Target, a bacterial plasmid stabilization system protein: MHNIFYTPQAQKDLADIRDFIEKNDPEIAIKVIETIFFYINNLSLFPHIGKQSNSQLWCREIIEPTFRYRIIYEYDGTHVRVVAIFKYKNM

Starting antibody Fv, with heavy (HC) and light (LC) chains each numbered sequentially: VH: QVQLVQSGPEVKKPGASVKVSCKASGYTFNDHPISWVRQAPGQGLEWLGWIKPVYDKPNYAQKFQGRVTMTTDTSTSTASMELRSLRSDDTAVYYCARQRLIVLDISEIKYTNALDPWGQGTLVTVSS VL: DIQMTQSPVSLSASVGDRVTITCRASQSIGKNLNWYQQKPGRAPKLLIYYASRLHTGGPSRFSGRGSETEFSLTISSLQPEDFATYYCQQLTETTSTFGQGTKLEIK

Computed backbone of the complex, before any changes:
Amino acid sequence: MHNIFYTPQAQKDLADIRDFIEKNDPEIAIKVIETIFFYINNLSLFPHIGKQSNSQLWCREIIEPTFRYRIIYEYDGTHVRVVAIFKYKNM
Amino acid sequence: QVQLVQSGPEVKKPGASVKVSCKASGYTFNDHPISWVRQAPGQGLEWLGWIKPVYDKPNYAQKFQGRVTMTTDTSTSTASMELRSLRSDDTAVYYCARQRLIVLDISEIKYTNALDPWGQGTLVTVSS
Amino acid sequence: DIQMTQSPVSLSASVGDRVTITCRASQSIGKNLNWYQQKPGRAPKLLIYYASRLHTGGPSRFSGRGSETEFSLTISSLQPEDFATYYCQQLTETTSTFGQGTKLEIK
């Protein structure tokens, strides 16, 4: 299993997502954050499942499919580092 | 409301196999593992393993390696557990349960896991 | 494998009593410990998660504490509906183990 690290930007993204959603629906905010963590945590077993960036060889992306968040991470063969998390705006 | 509804009771002879099914509703099936737990009459709870539907990837308790197969069908939101080469001490109620990731603190990246809810249970009786 | 040992195995108590049930892990599990309540003929129900967090809808008379290897569940004033069997559980991404259970009976 690989250890997962979060950049300060990724931590801020999670807090911003929670804060934005909970203004209208605190229960949905909880579900969204829990779902995002579930898909990130799967990278500890399957770090290579993300699609590789066209411009950076170690940068990858997975989609959280329920609430449609993009999760950008780096994988160097040893560590997983979550870099950014954001909603796909053209929904 | 989140629900897990299991298949009906089974009576089997030693050496046979049994398949117990578990139909989920009220949540996004792919987003949560399903755990299987059994309870022999008058005894405690014993974990058999879990499966992650999104990847169709099981993880079995060591005791059951080689005898158990867990699968999912995402089109019907159904998890199944098959136990082979049955013995009389496999007589038990078999439960499915949804494994939920619960966030404790976003800034410290803390979470935990728990089983909630559980199916109603399926009695499997193994007797000559 | 992480062994979970509950004590006592059974307990008789009266309505209104304060009861404490303990659970020990064979190695440190941090606070990754859950408590379940099971009534006869019923599936278990989540009661406490993360050693001390009461699950939504659970009665406030239930409390949990502990960390690492030693944990307890306390019922501050027993009610008739609390007579059940209680299980502790360690649950990680890869493994789970239950304690053997503590049966709480009315005296």

All structures and binding outcomes described here were predicted by computation rather than measured.

## Variant 1

The starting design received HC K57Y+I109L+N113R. HC K57 had rested on target F46 and HC I109 on target Y6, Q11 and F37, while HC N113 had no stable contact. Predicted affinity rose sharply, and this variant became the incumbent.

HC Y57 and L109 kept the same partners, and HC R113 grazed target N41. An aromatic ring may suit target F46 better than lysine does, but no mutation could be credited individually.

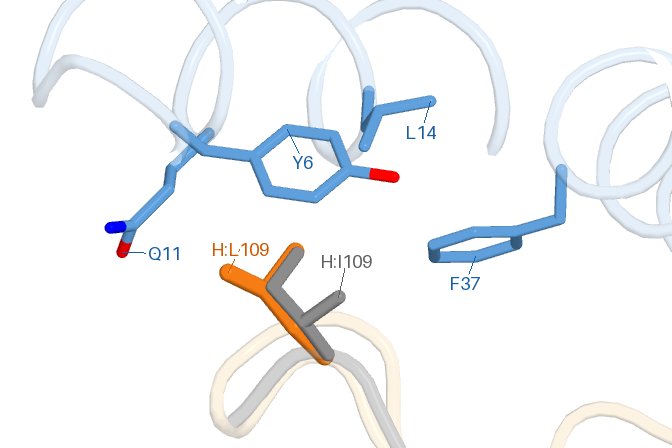
HC I109L with target Y6, Q11, L14 and F37 (old side chain gray, new orange, target blue). Each close-up shows one of several predicted models, with close polar atoms joined by dashes; the text goes by what most predictions agree on, which may be fewer bonds.

## Variant 2

LC E93W replaced a CDR-L3 glutamate that only brushed target N41. The resulting binder was predicted to engage the target far less tightly than the incumbent. No reliable pose emerged, so contacts could not explain the loss, although tryptophan may have been too bulky.

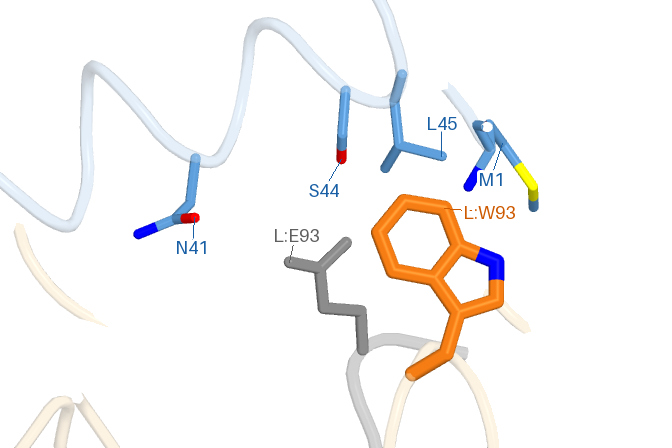
LC E93W overlaid on the earlier design's pose, with target M1, N41, S44 and L45.

## Variant 3

HC D31L+Y57F was combined with LC E93H. HC D31 had packed against target T35 and Y39 and hydrogen-bonded to Y39 and T66. HC Y57 lay on target F46, and LC E93 grazed target N41.

The substitutions greatly reduced predicted affinity. The complex could not be modelled with confidence, and this variant alone did not separate their effects.

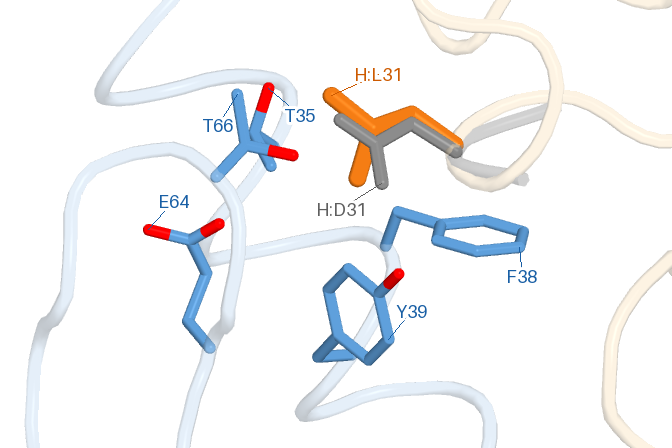
HC D31L overlaid on the earlier design's pose, with target T35, Y39, E64 and T66.

## Variant 4

HC Y111S shortened a CDR-H3 residue that lay against target F37 and hydrogen-bonded to target N41. Computed affinity fell far below the incumbent's. The binding geometry was uncertain, but serine, despite retaining a hydroxyl, was probably too short to span these partners.

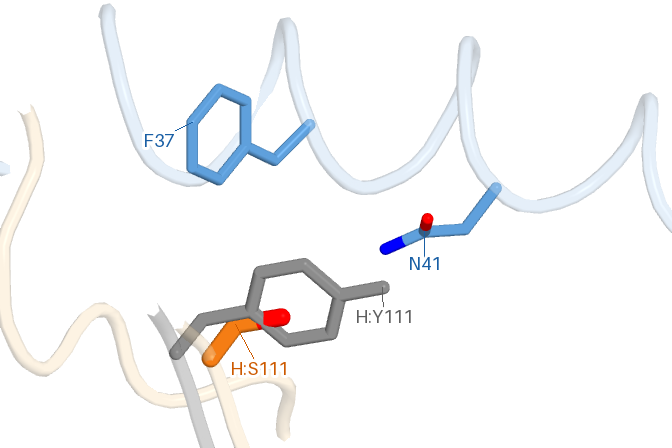
HC Y111S with target F37 and N41.

## Variant 5

HC R100Y replaced the CDR-H3 arginine that formed a salt bridge with target E34. This binder was expected to hold the target much less tightly than the incumbent. It yielded no dependable pose; a plausible cause was that neutral tyrosine could not complement the glutamate's charge.

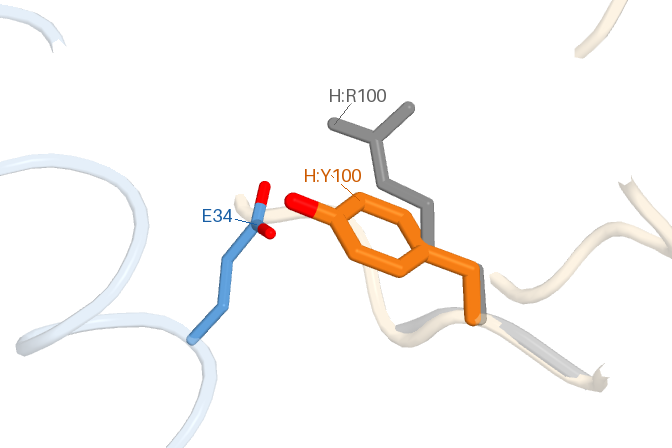
HC R100Y overlaid on the earlier design's pose, with target E34.

## Variant 6

HC D31L, now tested alone, removed the CDR-H1 aspartate that hydrogen-bonded to target Y39 and T66 near the like-charged E64. The substitution strongly reduced predicted affinity relative to the incumbent.

The binder could not be placed reliably. Leucine's side chain cannot form hydrogen bonds, and losing them likely outweighed any relief from charge repulsion.

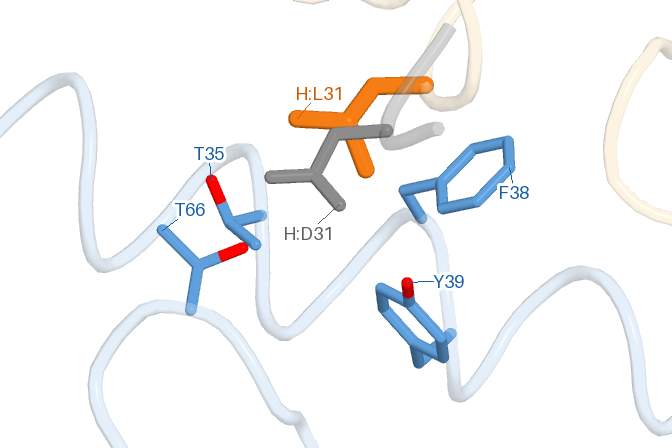
HC D31L with target T35, F38, Y39 and T66.

## Variant 7

HC K52L exchanged a CDR-H2 lysine that hydrogen-bonded to target N42. Predicted affinity went up, and the mutation was carried forward in the new incumbent.

HC L52 gave up that bond and packed against target F38, while HC L101 regained a contact with target E34. Covering an aromatic ring with a nonpolar side chain was apparently worth more than the polar contact.

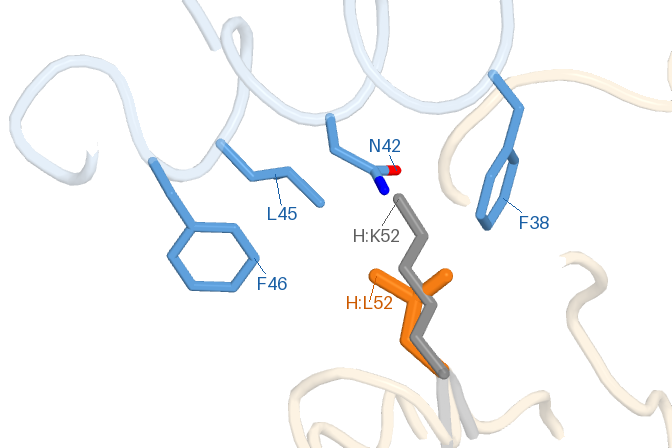
HC K52L with target F38, N42, L45 and F46.

## Variant 8

HC H32L altered a CDR-H1 histidine in marginal contact with target F38. The binder bearing it was predicted to bind far more weakly than the incumbent. No credible pose was found, and so slight a contact did not explain the loss; the histidine may support the loop's shape.

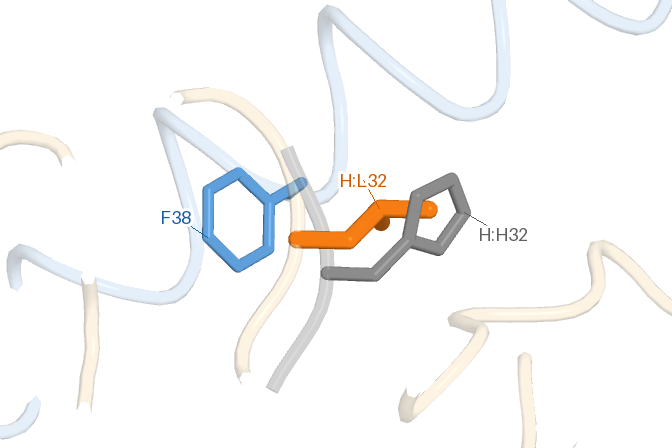
HC H32L with target F38.

## Variant 9

HC D31H+R100Q+Y111D spanned two loops. HC D31 had hydrogen-bonded to target Y39 and T66, HC R100 only grazed target E34 in this incumbent, and HC Y111 contacted target F37 and N41. Together, the substitutions markedly lowered computed affinity.

HC H31 and D111 retained the hydrogen bonds, but HC Q100 had no lasting contact. Elsewhere, HC P33 left target F38, HC L109 left target F37, and HC V103 lost its backbone bond to target E34. This suggested a broad loosening, attributable to no single mutation.

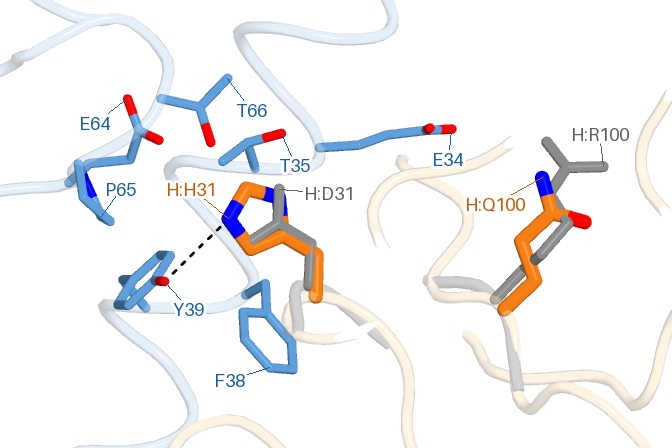
HC D31H+R100Q with target E34, F38, Y39, E64 and T66.

## Variant 10

HC Y55N removed a CDR-H2 ring that sat against target N42, F46 and I49. Predicted affinity dropped steeply from the incumbent's level. HC N55 hydrogen-bonded to target N42 and still met F46, but no longer reached I49. The new bond probably could not replace the ring's broad nonpolar coverage.

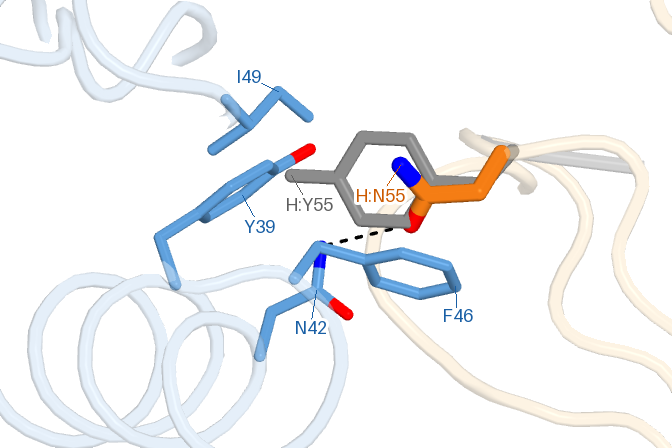
HC Y55N with target Y39, N42, F46 and I49.

## Variant 11

HC L52A trimmed the leucine resting on target F38. The modelled binder engaged the target far less tightly than the incumbent. HC A52 made no persistent contact, although HC V54 now met target F38. Position 52 thus seemed to need reach as well as nonpolar character.

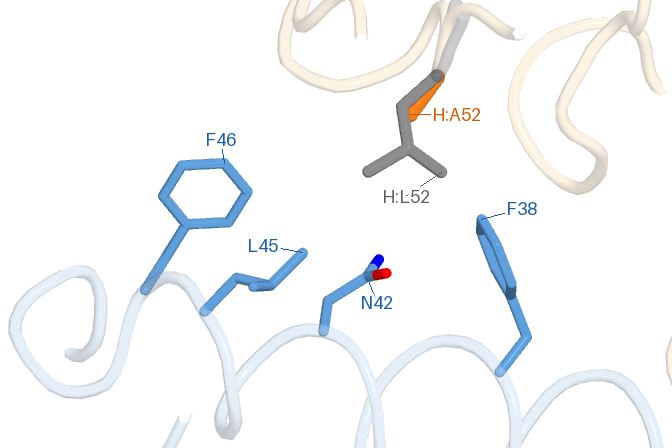
HC L52A with target F38, N42, L45 and F46.

## Variant 12

HC V54I enlarged a CDR-H2 valine that lay against target Y39. The substitution was roughly neutral for predicted affinity, and the incumbent stayed. Isoleucine kept the same partner, suggesting that its extra carbon found little additional surface to cover.

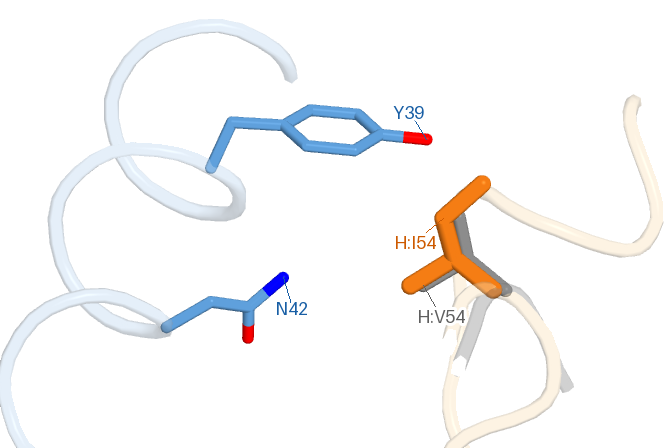
HC V54I with target Y39 and N42.

## Variant 13

HC Y111K replaced the tyrosine that packed against target F37 and N41 and hydrogen-bonded to the latter. Computed affinity was essentially flat, and the mutation was not kept.

Lysine lost the bond but preserved both packing contacts, amid gains and losses elsewhere. Set beside the serine result, this implied that side-chain length mattered more than the ring or its hydroxyl.

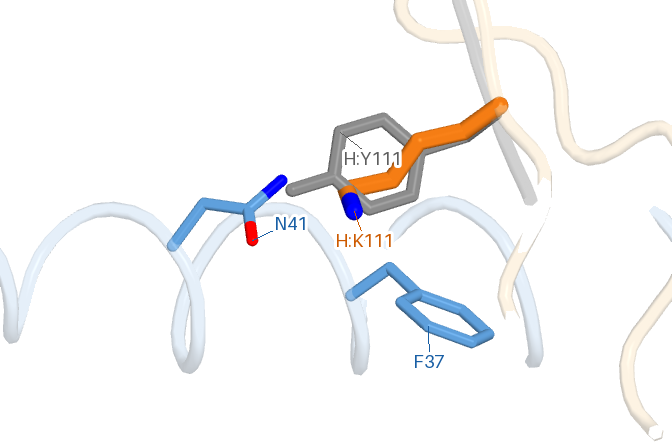
HC Y111K with target F37 and N41.

## Variant 14

HC D31E+I102V was paired with LC T94L. HC D31 had hydrogen-bonded to target Y39 and T66, HC I102 skimmed target E34, and LC T94 lay on target M1. This binder was predicted to engage much less tightly than the incumbent.

All three positions kept these contacts, but HC P33 left target F38 and HC V103 lost its backbone bond to target E34. The loops may have shifted, though the responsible mutation remained unclear.

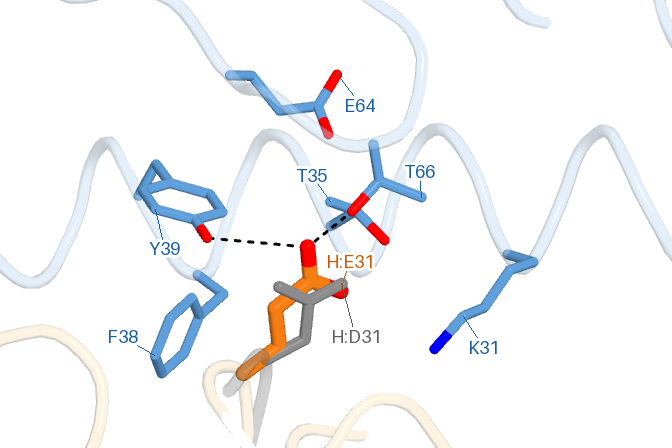
HC D31E with target F38, Y39, E64 and T66.

## Variant 15

HC D31F+I102N+S107L changed the aspartate bonded to target Y39 and T66, along with two CDR-H3 residues that lightly touched target E34 and Q11, respectively. The substitutions severely reduced predicted affinity against the incumbent.

No trustworthy pose resulted. Losing the aspartate's hydrogen bonds may have contributed, as inferred for HC D31L, but the other mutations could also have mattered.

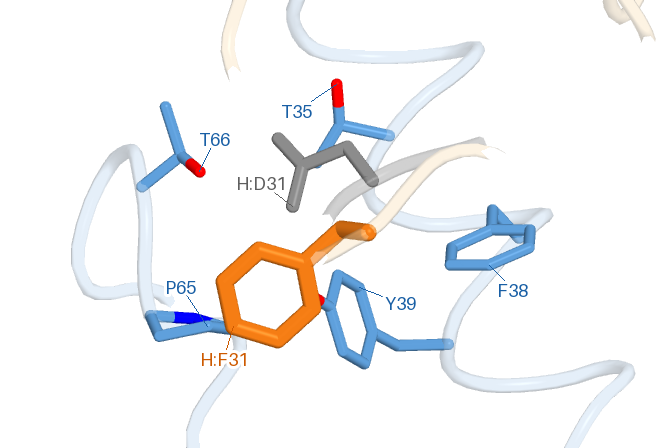
HC D31F overlaid on the earlier design's pose, with target T35, F38, Y39 and T66.

## Variant 16

HC R113Y replaced a CDR-H3 arginine that just reached target N41. Predicted affinity stayed about level, and the incumbent was retained. HC Y113 formed a hydrogen bond to target N41, which perhaps did little more than replace bonds to water.

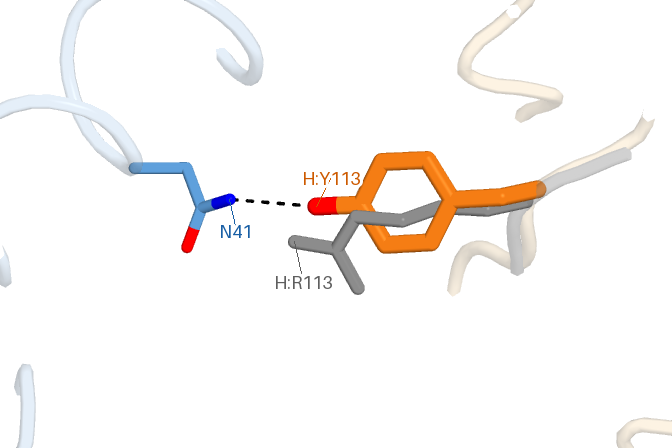
HC R113Y with target N41.

## Variant 17

HC P33L exchanged a CDR-H1 proline that sat on target F38. The binder bearing it was predicted to engage the target more tightly than the incumbent, and took its place.

Leucine stayed on target F38, HC N30 gained a backbone hydrogen bond to target Y39, and HC L52 added contact with target N42. A larger side chain on a less constrained backbone may have let the loop settle more closely.

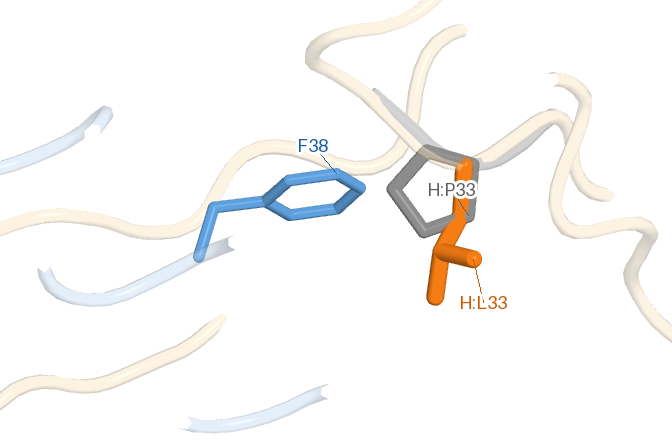
HC P33L with target F38.

## Variant 18

HC L101Y replaced a CDR-H3 leucine lying against target E34 and F37. The substitution reduced predicted affinity and was not carried forward.

Tyrosine contacted target F38 and N41 instead. HC V54 lost target Y39, although HC S107 gained a backbone bond to target Q11. The larger ring probably fitted poorly in the leucine's niche.

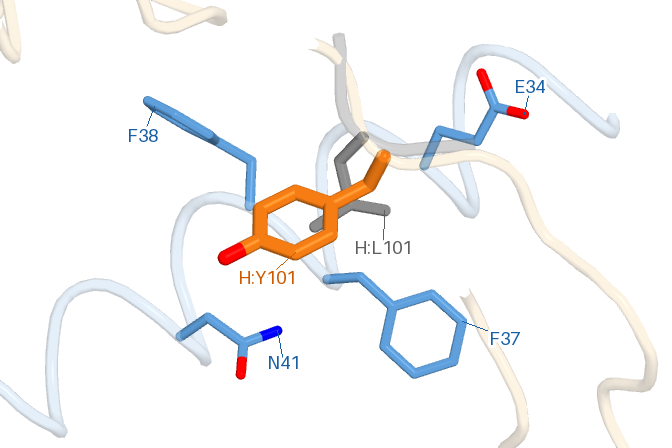
HC L101Y with target E34, F37, F38 and N41.

## Final design and target preferences

Variant 17 was the best design overall. It carried HC P33L+K52L+K57Y+I109L+N113R, had a confidently modelled interface, and was predicted to bind far better than the starting Fv.

Final sequence: VH: QVQLVQSGPEVKKPGASVKVSCKASGYTFNDHLISWVRQAPGQGLEWLGWILPVYDYPNYAQKFQGRVTMTTDTSTSTASMELRSLRSDDTAVYYCARQRLIVLDISELKYTRALDPWGQGTLVTVSS VL: DIQMTQSPVSLSASVGDRVTITCRASQSIGKNLNWYQQKPGRAPKLLIYYASRLHTGGPSRFSGRGSETEFSLTISSLQPEDFATYYCQQLTETTSTFGQGTKLEIK

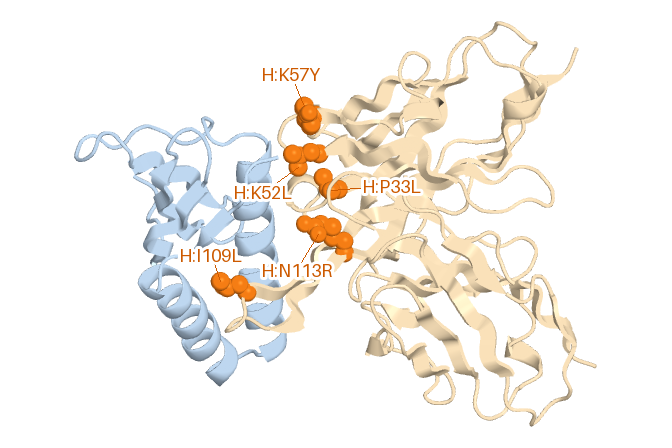
The final complex, with the target pale blue, the binder pale orange and side chains differing from the start as orange spheres.

The predictions favored nonpolar coverage of the target's aromatic residues: leucines at HC 33 and 52 on target F38, leucine at HC 101 on target F37, and tyrosine at HC 55 across target F46 and I49. HC Y57, V103, I106 and L109 extended this surface, though their individual contributions were not isolated. HC 111 appeared to need a long side chain, with tyrosine or lysine serving. HC 54 accepted valine or isoleucine, and HC 113 arginine or tyrosine.

Among polar residues, the predictions favored keeping HC D31 for its bonds to target Y39 and T66, HC R100 opposite target E34, and HC H32 despite its slight contact. They argued against small side chains at HC 52, 55 and 111, against tyrosine at HC 101 or tryptophan at LC 93, and against trading broad packing for a single hydrogen bond.